Fitting an antibody to an MLLE-like domain

The surface this antibody covers is mostly helical: a hydrophobic patch of leucine, methionine, alanine and phenylalanine that runs through a short loop and is bordered by charged side chains, many of them acidic. It belongs to an MLLE-like domain-containing protein from the grasses (Poaceae).

Target: MSIGKMAQAMDREASNQEKARDEDPQQKLREKAVNEVRRLEFTGSEVIKAAGVFVRMPDQMGMLFALPEPLRREYIVDMLRDEAARREREVKVKVLV

Starting antibody Fv: VH: QVQLVQSGAEVKKPGSSVKVSCKASGGTSKFTLYSWVRQAPGQGLEWMGWIYINRGITNYAQKFQGRVIITADESSNTAYMELNSLKSEDTAVYYCAKETFLLDPTTGNEYTLVIAIWGQGTMVTVSS VL: DIVLTQTPLSLPVSLGDQASISCRSSQSLLDEFGGNSLHWYLQKPGQSPKLLIYKVSNRASGVPDRFSGSGSGTDFTLKISRVEAEDLGVYFCSQEDRYGKSTFGAGTKLELK

The predicted pose of the binder on its target:
Amino acid sequence: MSIGKMAQAMDREASNQEKARDEDPQQKLREKAVNEVRRLEFTGSEVIKAAGVFVRMPDQMGMLFALPEPLRREYIVDMLRDEAARREREVKVKVLV
Amino acid sequence: QVQLVQSGAEVKKPGSSVKVSCKASGGTSKFTLYSWVRQAPGQGLEWMGWIYINRGITNYAQKFQGRVIITADESSNTAYMELNSLKSEDTAVYYCAKETFLLDPTTGNEYTLVIAIWGQGTMVTVSS
Amino acid sequence: DIVLTQTPLSLPVSLGDQASISCRSSQSLLDEFGGNSLHWYLQKPGQSPKLLIYKVSNRASGVPDRFSGSGSGTDFTLKISRVEAEDLGVYFCSQEDRYGKSTFGAGTKLELK
Repeated sequence: MSIGKMAQAMDREASNQEKARDEDPQQKLREKAVNEVRRLEFTGSEVIKAAGVFVRMPDQMGMLFALPEPLRREYIVDMLRDEAARREREVKVKVLV
Repeated sequence: QVQLVQSGAEVKKPGSSVKVSCKASGGTSKFTLYSWVRQAPGQGLEWMGWIYINRGITNYAQKFQGRVIITADESSNTAYMELNSLKSEDTAVYYCAKETFLLDPTTGNEYTLVIAIWGQGTMVTVSS
Repeated sequence: DIVLTQTPLSLPVSLGDQASISCRSSQSLLDEFGGNSLHWYLQKPGQSPKLLIYKVSNRASGVPDRFSGSGSGTDFTLKISRVEAEDLGVYFCSQEDRYGKSTFGAGTKLELK
């Protein structure tokens, strides 16, 4: 019942995505990227965090697949460290305000 | 905007070593991957290896494995290529080049990492 | 190692001619996304190589539309619809494998008759 979200007047197309998913190259790329993170033997927690980064920064997926394979794991490690640092800065800003 | 400036020409004797530097300036990115490519006089291009400077991770062409050492100083955006046990057939212009992410415009979301920005080259002459 | 074979090695032309350069790979370059990491460079006399075309058919910034690339798998072609004097030099194809190891074709010298 994805249509039920229509009453919320959201610009989020969560319910529209049935049509858009079949034709959305970003969704296909996101699935491949999450599978690649899993193939690189990151933990379940790390996979979830990486998926969140891919939603926020979709260019990271295309860049990941452009990399030489030996660098892909290191790229994800660096990406997750940057995400952790970004979240830490957000906490500090909220405390100081 | 990125510019790669290499160290000057060198004349070496057989059996010695050479170390060529490559400094990047202007518009440097967080991701930095350098390749080294050489060209003997009147000949084609020959890839030697790459370095990911952020972690010092290298990959060498099999032909040069054991003779080439590629290093980097991340703080100065400088890569180095050292070639040991020089022979006359190592006489060549040695190029550093930066790999660049280029977007595939037909898909809009796929990238290619490609050797795109080249230094001016360093002539290394090996003669007795 | 993947071997790239270019033909011809020398291509004499008159200005205004159409030119065609072939690059053949010893192995398929097709990746899991249906793309091919096959690129073309031009090296003019006394200069460093410059990227001309990346990923088979995409022109690099500032490259005129008289240059086009095509092909898939093992057979690739660079075409110049109307050769100009600035196009003279040596053309190289290159490939980059999944480990980032590159190889280059031997080059095709585009020169005046």

Nothing here has been measured; structures and outcomes alike are computer predictions. Antibody residues carry H: or L: for the heavy or light chain, and target residues have no prefix. Numbering is sequential along each chain and follows no antibody scheme. Each variant is compared with the parent sequence, the best design so far.

Problem: H:Y111, in CDR-H3, lies against D59, G62 and M63 and hydrogen-bonds to D59. L:F33, in CDR-L1, contacts L29, K32 and F65. Does H:Y111F/L:F33L improve predicted binding, or is it a liability?

Solution: Neither; it's neutral, and the parent sequence stays. The phenylalanine keeps the packing without the hydrogen bond, suggesting that the hydroxyl is dispensable. The leucine holds L29 and F65 but loses K32.

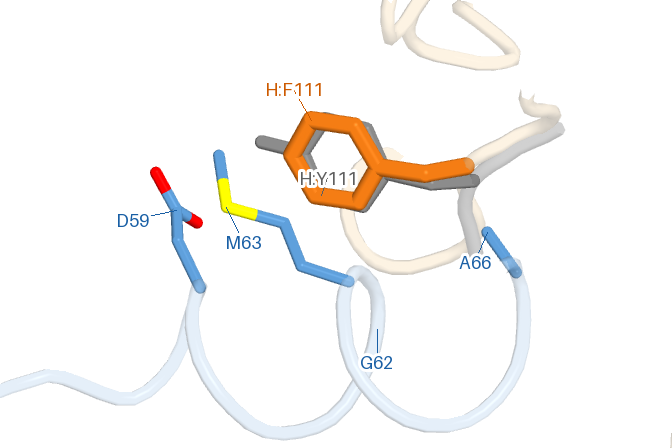
H:Y111F, with the old side chain gray, the new one orange, and target residues D59, G62, M63 and A66 blue. Only one of the repeated predictions is pictured each time, with dashes for its possible hydrogen bonds; the text follows the consensus of the predictions, so the two can differ.

Problem: H:R55, in CDR-H2, forms salt bridges with E74 and D78, close to the like-charged R81. L:G100, in CDR-L3, grazes P68. Does H:R55H/L:G100I compromise modelled recognition of the target?

Solution: Yes, recognition is compromised. Histidine trades the salt bridges for hydrogen bonds and packing, while isoleucine finds no steady partner. Nearby, L:R98 and L:Y99 lose their packing against E69 and P70, respectively, so replacing the glycine may disturb CDR-L3.

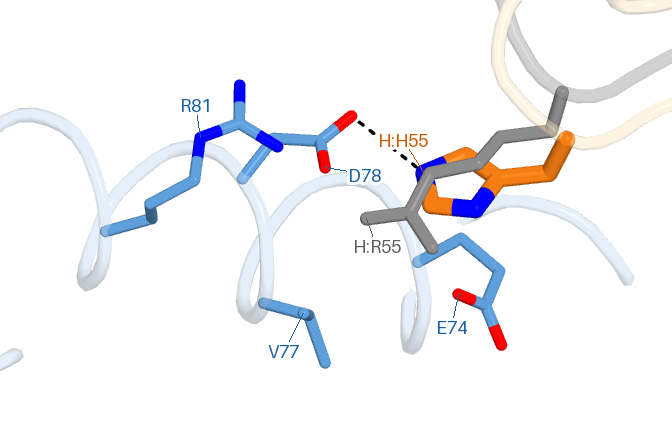
H:R55H beside E74, V77, D78 and R81.

Problem: H:Y111 rests on D59, G62 and M63, and L:Y99 on P70. What is the expected affinity change for the H:Y111G/L:Y99R variant?

Solution: A decrease. Glycine only brushes A66, and arginine skims P68, E69 and P70. Lost aromatic packing is the likely cause, though either ring could be responsible.

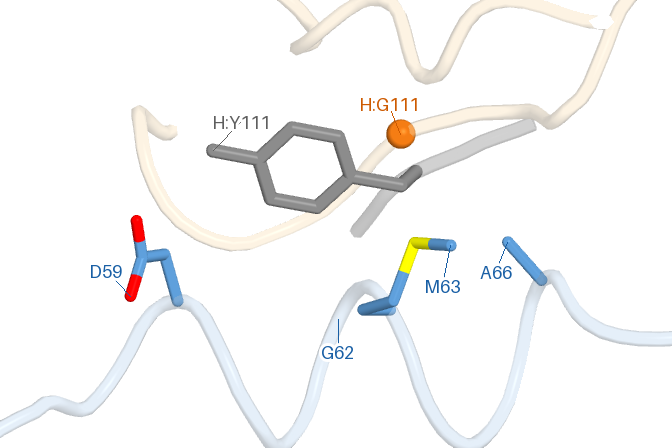
H:Y111G beside D59, G62, M63 and A66.

Problem: H:L103 and H:E110, in CDR-H3, have no lasting contact with the target. If the binder carried H:L103R/H:E110H, would its predicted binding get stronger?

Solution: Yes, it would, and this variant becomes the parent sequence. Arginine just reaches D59, and histidine L29. Such light contacts explain little, but adding a positive charge and removing a negative one may suit this acidic surface.

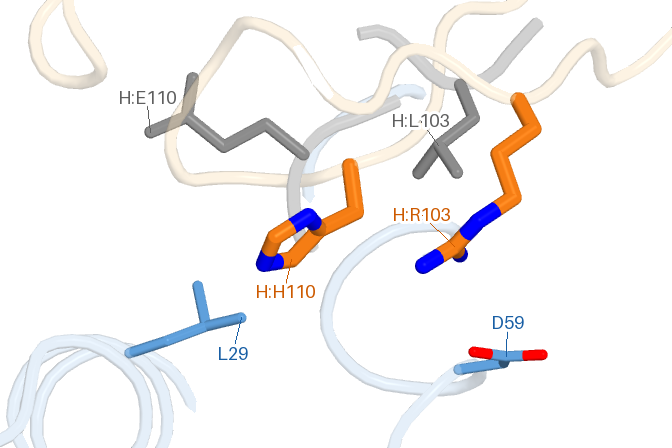
H:L103R/H:E110H with L29 and D59.

Problem: In CDR-H3, H:N109 lightly touches L29, G62, F65 and A66, and H:T112 grazes A66. Is H:N109R/H:T112K predicted to strengthen or weaken binding?

Solution: Predicted to weaken it. Arginine gains a salt bridge with D59 and contacts with Q26 and P58, while lysine still only grazes A66. However, H:L113 loses its packing against A66 and L67, which may cost more than the new ion pair provides.

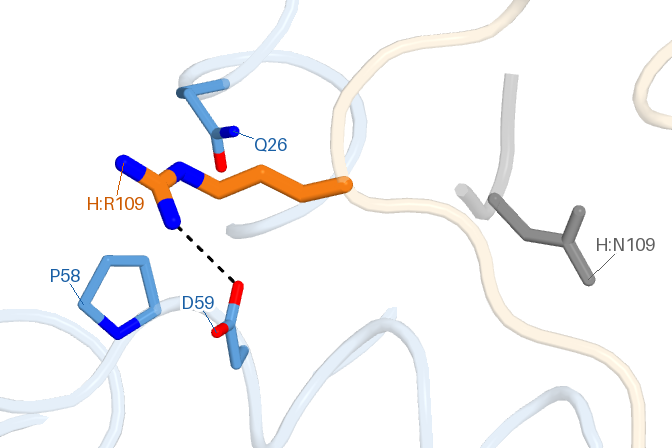
H:N109R with Q26, P58 and D59, the old binder overlaid on the new pose.

Problem: H:R55 pairs with E74 and D78, while L:R98 lies against E69 and shares a backbone hydrogen bond with it. Does H:R55A/L:R98G improve computed binding, or is it a liability?

Solution: Neither, so it is not kept. Alanine still touches E74, and glycine retains the backbone bond, which needs no side chain. The H:R55 salt bridges seem dispensable, perhaps because repulsion from R81 offsets them.

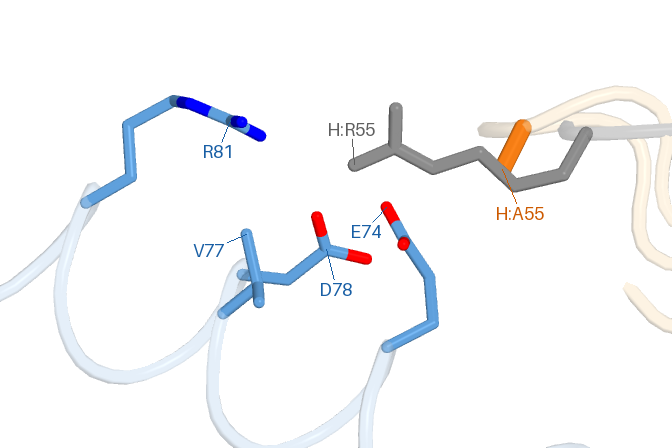
H:R55A beside E74, V77, D78 and R81.

Problem: H:G108, in CDR-H3, brushes L29, and H:Y111 covers D59, G62 and M63, hydrogen-bonding to D59. Does H:G108P/H:Y111F compromise predicted recognition?

Solution: No, recognition improves, and both changes enter the parent sequence. Phenylalanine preserves the packing, proline skims Q26 and L29, and H:N109 now meets P58 and hydrogen-bonds to Q26 and D59. Proline may hold the loop in a favorable shape, though neither change is tested alone.

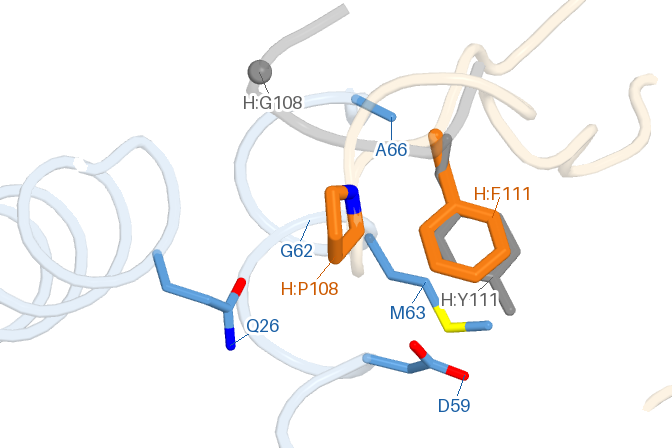
H:G108P/H:Y111F with Q26, D59, G62, M63 and A66.

Problem: H:N54 in CDR-H2 and L:K101 in CDR-L3 both lack a steady target partner. What is the expected affinity change for H:N54R/L:K101R?

Solution: None to speak of, and the parent sequence stays. H:R54 forms a salt bridge with D78 but also approaches R81, so attraction and repulsion may cancel. L:R101 remains unengaged.

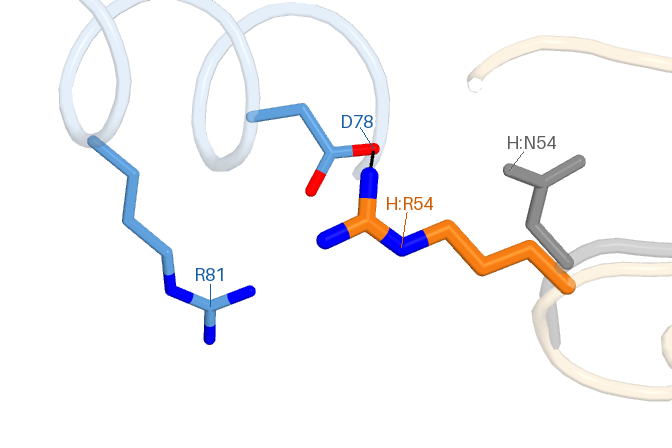
H:N54R with D78 and R81.

Problem: H:L33, in CDR-H1, touches L71, while L:F33 sits against L29, K32 and F65. If the binder carried H:L33I/L:F33L, would its modelled binding get stronger?

Solution: No, it would stay about the same, and neither change is kept. Both replacements retain their partners, suggesting that these sites accept similar hydrophobic shapes. Elsewhere, L:E32 gains contacts with K32 and F65, while H:Y52 loses a hydrogen bond to D78.

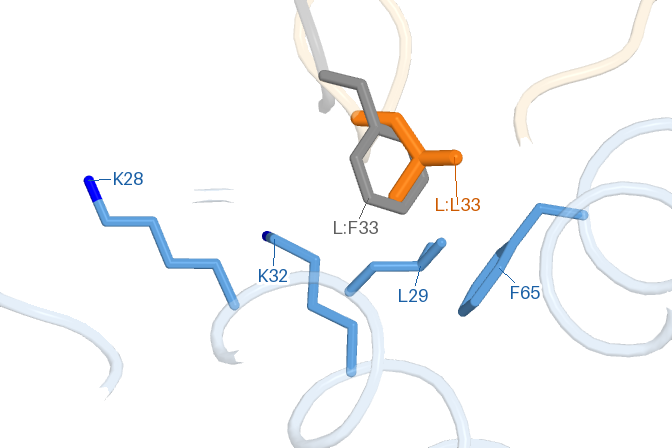
L:F33L beside K28, L29, K32 and F65.

Problem: H:F111 lies across D59, G62 and M63, and L:G100 grazes P68. Is H:F111S/L:G100E predicted to strengthen or weaken binding?

Solution: Predicted to weaken it greatly. Serine makes only glancing contact with G62, M63 and A66. Glutamate reaches P70, but L:Y99 loses that contact, and L:R98 and H:L113 also lose packing. The missing ring and a disturbed CDR-L3 may both contribute.

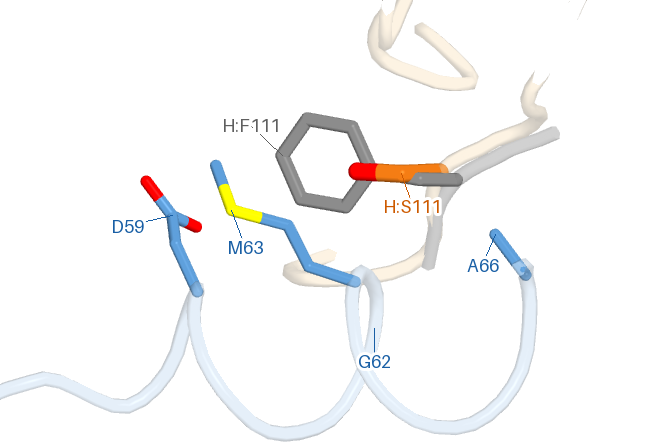
H:F111S beside D59, G62, M63 and A66.

Problem: In CDR-H1, H:K30 forms a salt bridge with D82, and H:F31 rests on L67 and L71. Does H:K30R/H:F31W improve predicted binding, or is it a liability?

Solution: Neither; the parent sequence stands. Arginine keeps the bridge but comes near R81. Tryptophan holds L67 and exchanges L71 for E74, Y75 and D78, apparently an even trade overall.

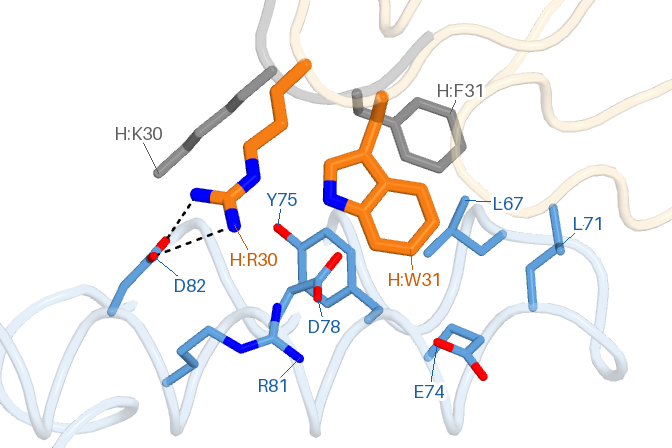
H:K30R/H:F31W with L67, L71, E74, Y75, D78, R81 and D82.

Problem: In the current parent sequence, H:R103 forms a salt bridge with D59, and H:F111 contacts D59, G62 and M63. Does H:R103I/H:F111N compromise modelled recognition?

Solution: Yes, it does. Isoleucine has no stable contact, asparagine keeps only G62 and M63, and H:N109 loses its P58 packing and D59 hydrogen bond. The network around D59 appears to unravel.

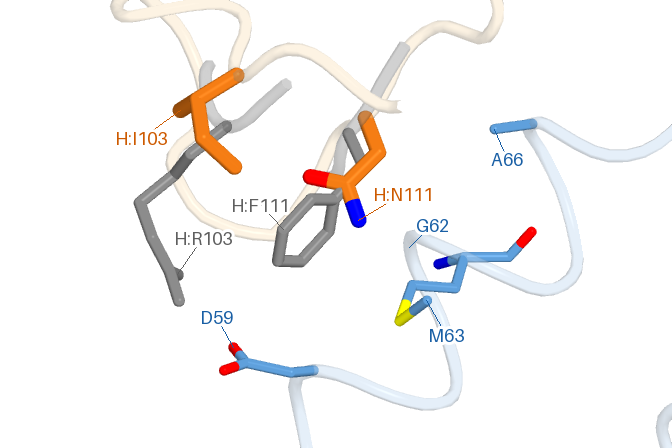
H:R103I/H:F111N with D59, G62, M63 and A66.

Problem: H:R103 pairs with D59, and H:T112 brushes A66. What is the expected affinity change for H:R103N/H:T112D?

Solution: A decrease. Asparagine loses hold of D59, and aspartate still just brushes A66. The lost salt bridge and a more negative loop probably suit this acidic region poorly.

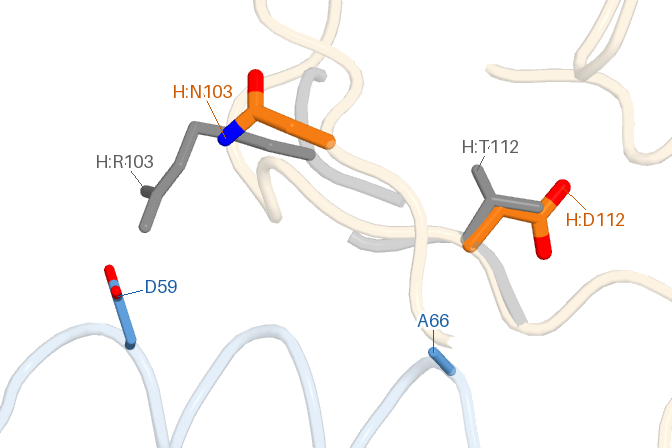
H:R103N/H:T112D with D59 and A66.

Problem: H:F31 sits on L67 and L71, while H:V114, in CDR-H3, has no consistent target contact. If the binder carried H:F31W/H:V114I, would its computed binding get stronger?

Solution: No, it would stay about the same, so the variant is set aside. Tryptophan keeps both leucines and adds Y75, while isoleucine stays uninvolved. Phenylalanine seems large enough already.

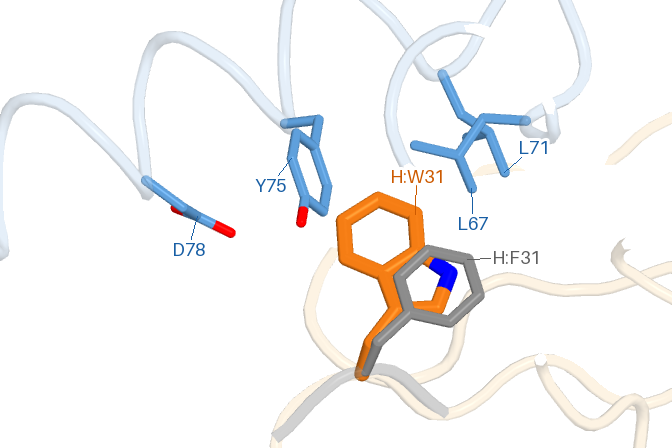
H:F31W beside L67, L71, Y75 and D78.

Problem: H:R55 forms a salt bridge with E74 near R81, and L:F33 covers L29, K32 and F65. Is H:R55K/L:F33L predicted to strengthen or weaken binding?

Solution: Neither; predicted binding stays about the same, and the parent sequence is retained. Both new residues reproduce the old contacts, probably because one conserves the charge and the other the hydrophobic character.

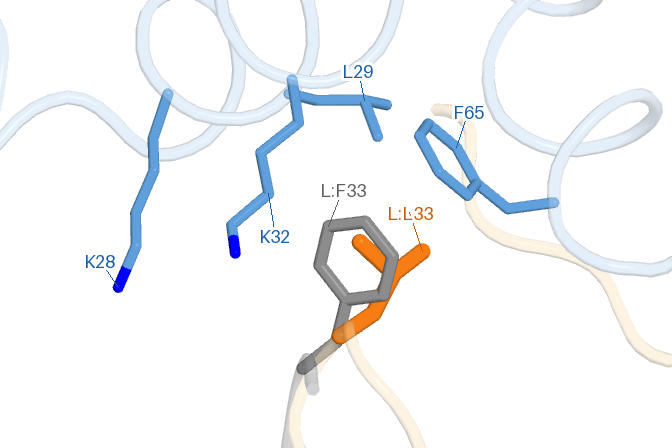
L:F33L with K28, L29, K32 and F65.

Problem: H:W50, in CDR-H2, lies against P68 and L71, and H:F111 against D59, G62 and M63. Does H:W50V/H:F111V improve predicted binding, or is it a liability?

Solution: It's a large liability. H:V50 makes no steady contact, and H:V111 scarcely reaches M63. The salt bridge from H:R103 to D59 and the hydrogen bond from H:Y52 to D78 also disappear. Valine is hydrophobic but is probably too short to stand in for these rings.

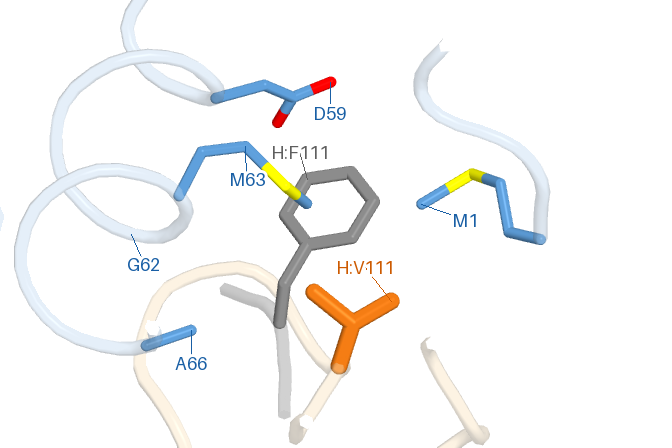
H:F111V beside D59, G62, M63 and A66.

The best design carries H:L103R/H:G108P/H:E110H/H:Y111F with an unchanged light chain. It is predicted to bind better than the start, with a confidently modelled interface.

Final design: VH: QVQLVQSGAEVKKPGSSVKVSCKASGGTSKFTLYSWVRQAPGQGLEWMGWIYINRGITNYAQKFQGRVIITADESSNTAYMELNSLKSEDTAVYYCAKETFLRDPTTPNHFTLVIAIWGQGTMVTVSS VL: DIVLTQTPLSLPVSLGDQASISCRSSQSLLDEFGGNSLHWYLQKPGQSPKLLIYKVSNRASGVPDRFSGSGSGTDFTLKISRVEAEDLGVYFCSQEDRYGKSTFGAGTKLELK

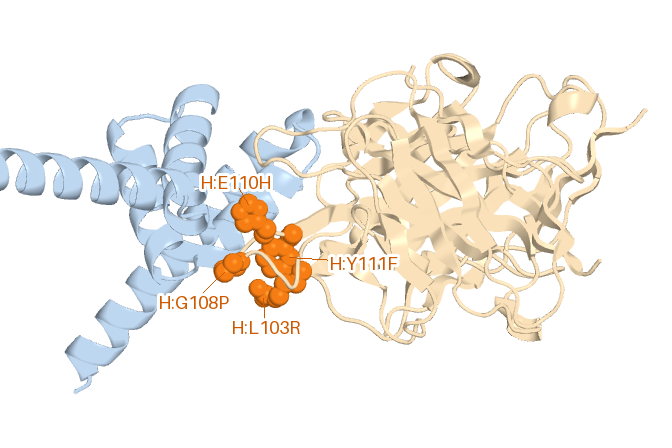
The final complex, with the target pale blue, the binder pale orange, and side chains that differ from the start as orange spheres.

The predictions favor large hydrophobic side chains over the target's central patch. An aromatic ring at H:111 covers D59, G62 and M63 and needs no hydroxyl. Every variant without that ring fares worse, although each also carries a second change. H:F101 and H:L113 cover A66 and L67, while H:F31, H:L33, H:W50, H:Y52 and H:I57 gather around L71. On the light chain, phenylalanine or leucine at L:33 meets L29 and F65, L:Y99 rests on P70, and L:98 holds E69 through its backbone.

At the charged border, placement seems to matter. The favored arrangement surrounds D59 with arginine at H:103 and a hydrogen-bonding asparagine at H:109, flanked by H:P108 and H:H110. Salt bridges to E74 and D78, beside R81, appear to offer little.

The predictions argue against shrinking the central aromatic residues or removing the charge at H:103. More tentatively, since the changes come in pairs, they also disfavor replacing L:G100 or putting either charge at H:112. A new contact is worth weighing against the packing its neighbors lose.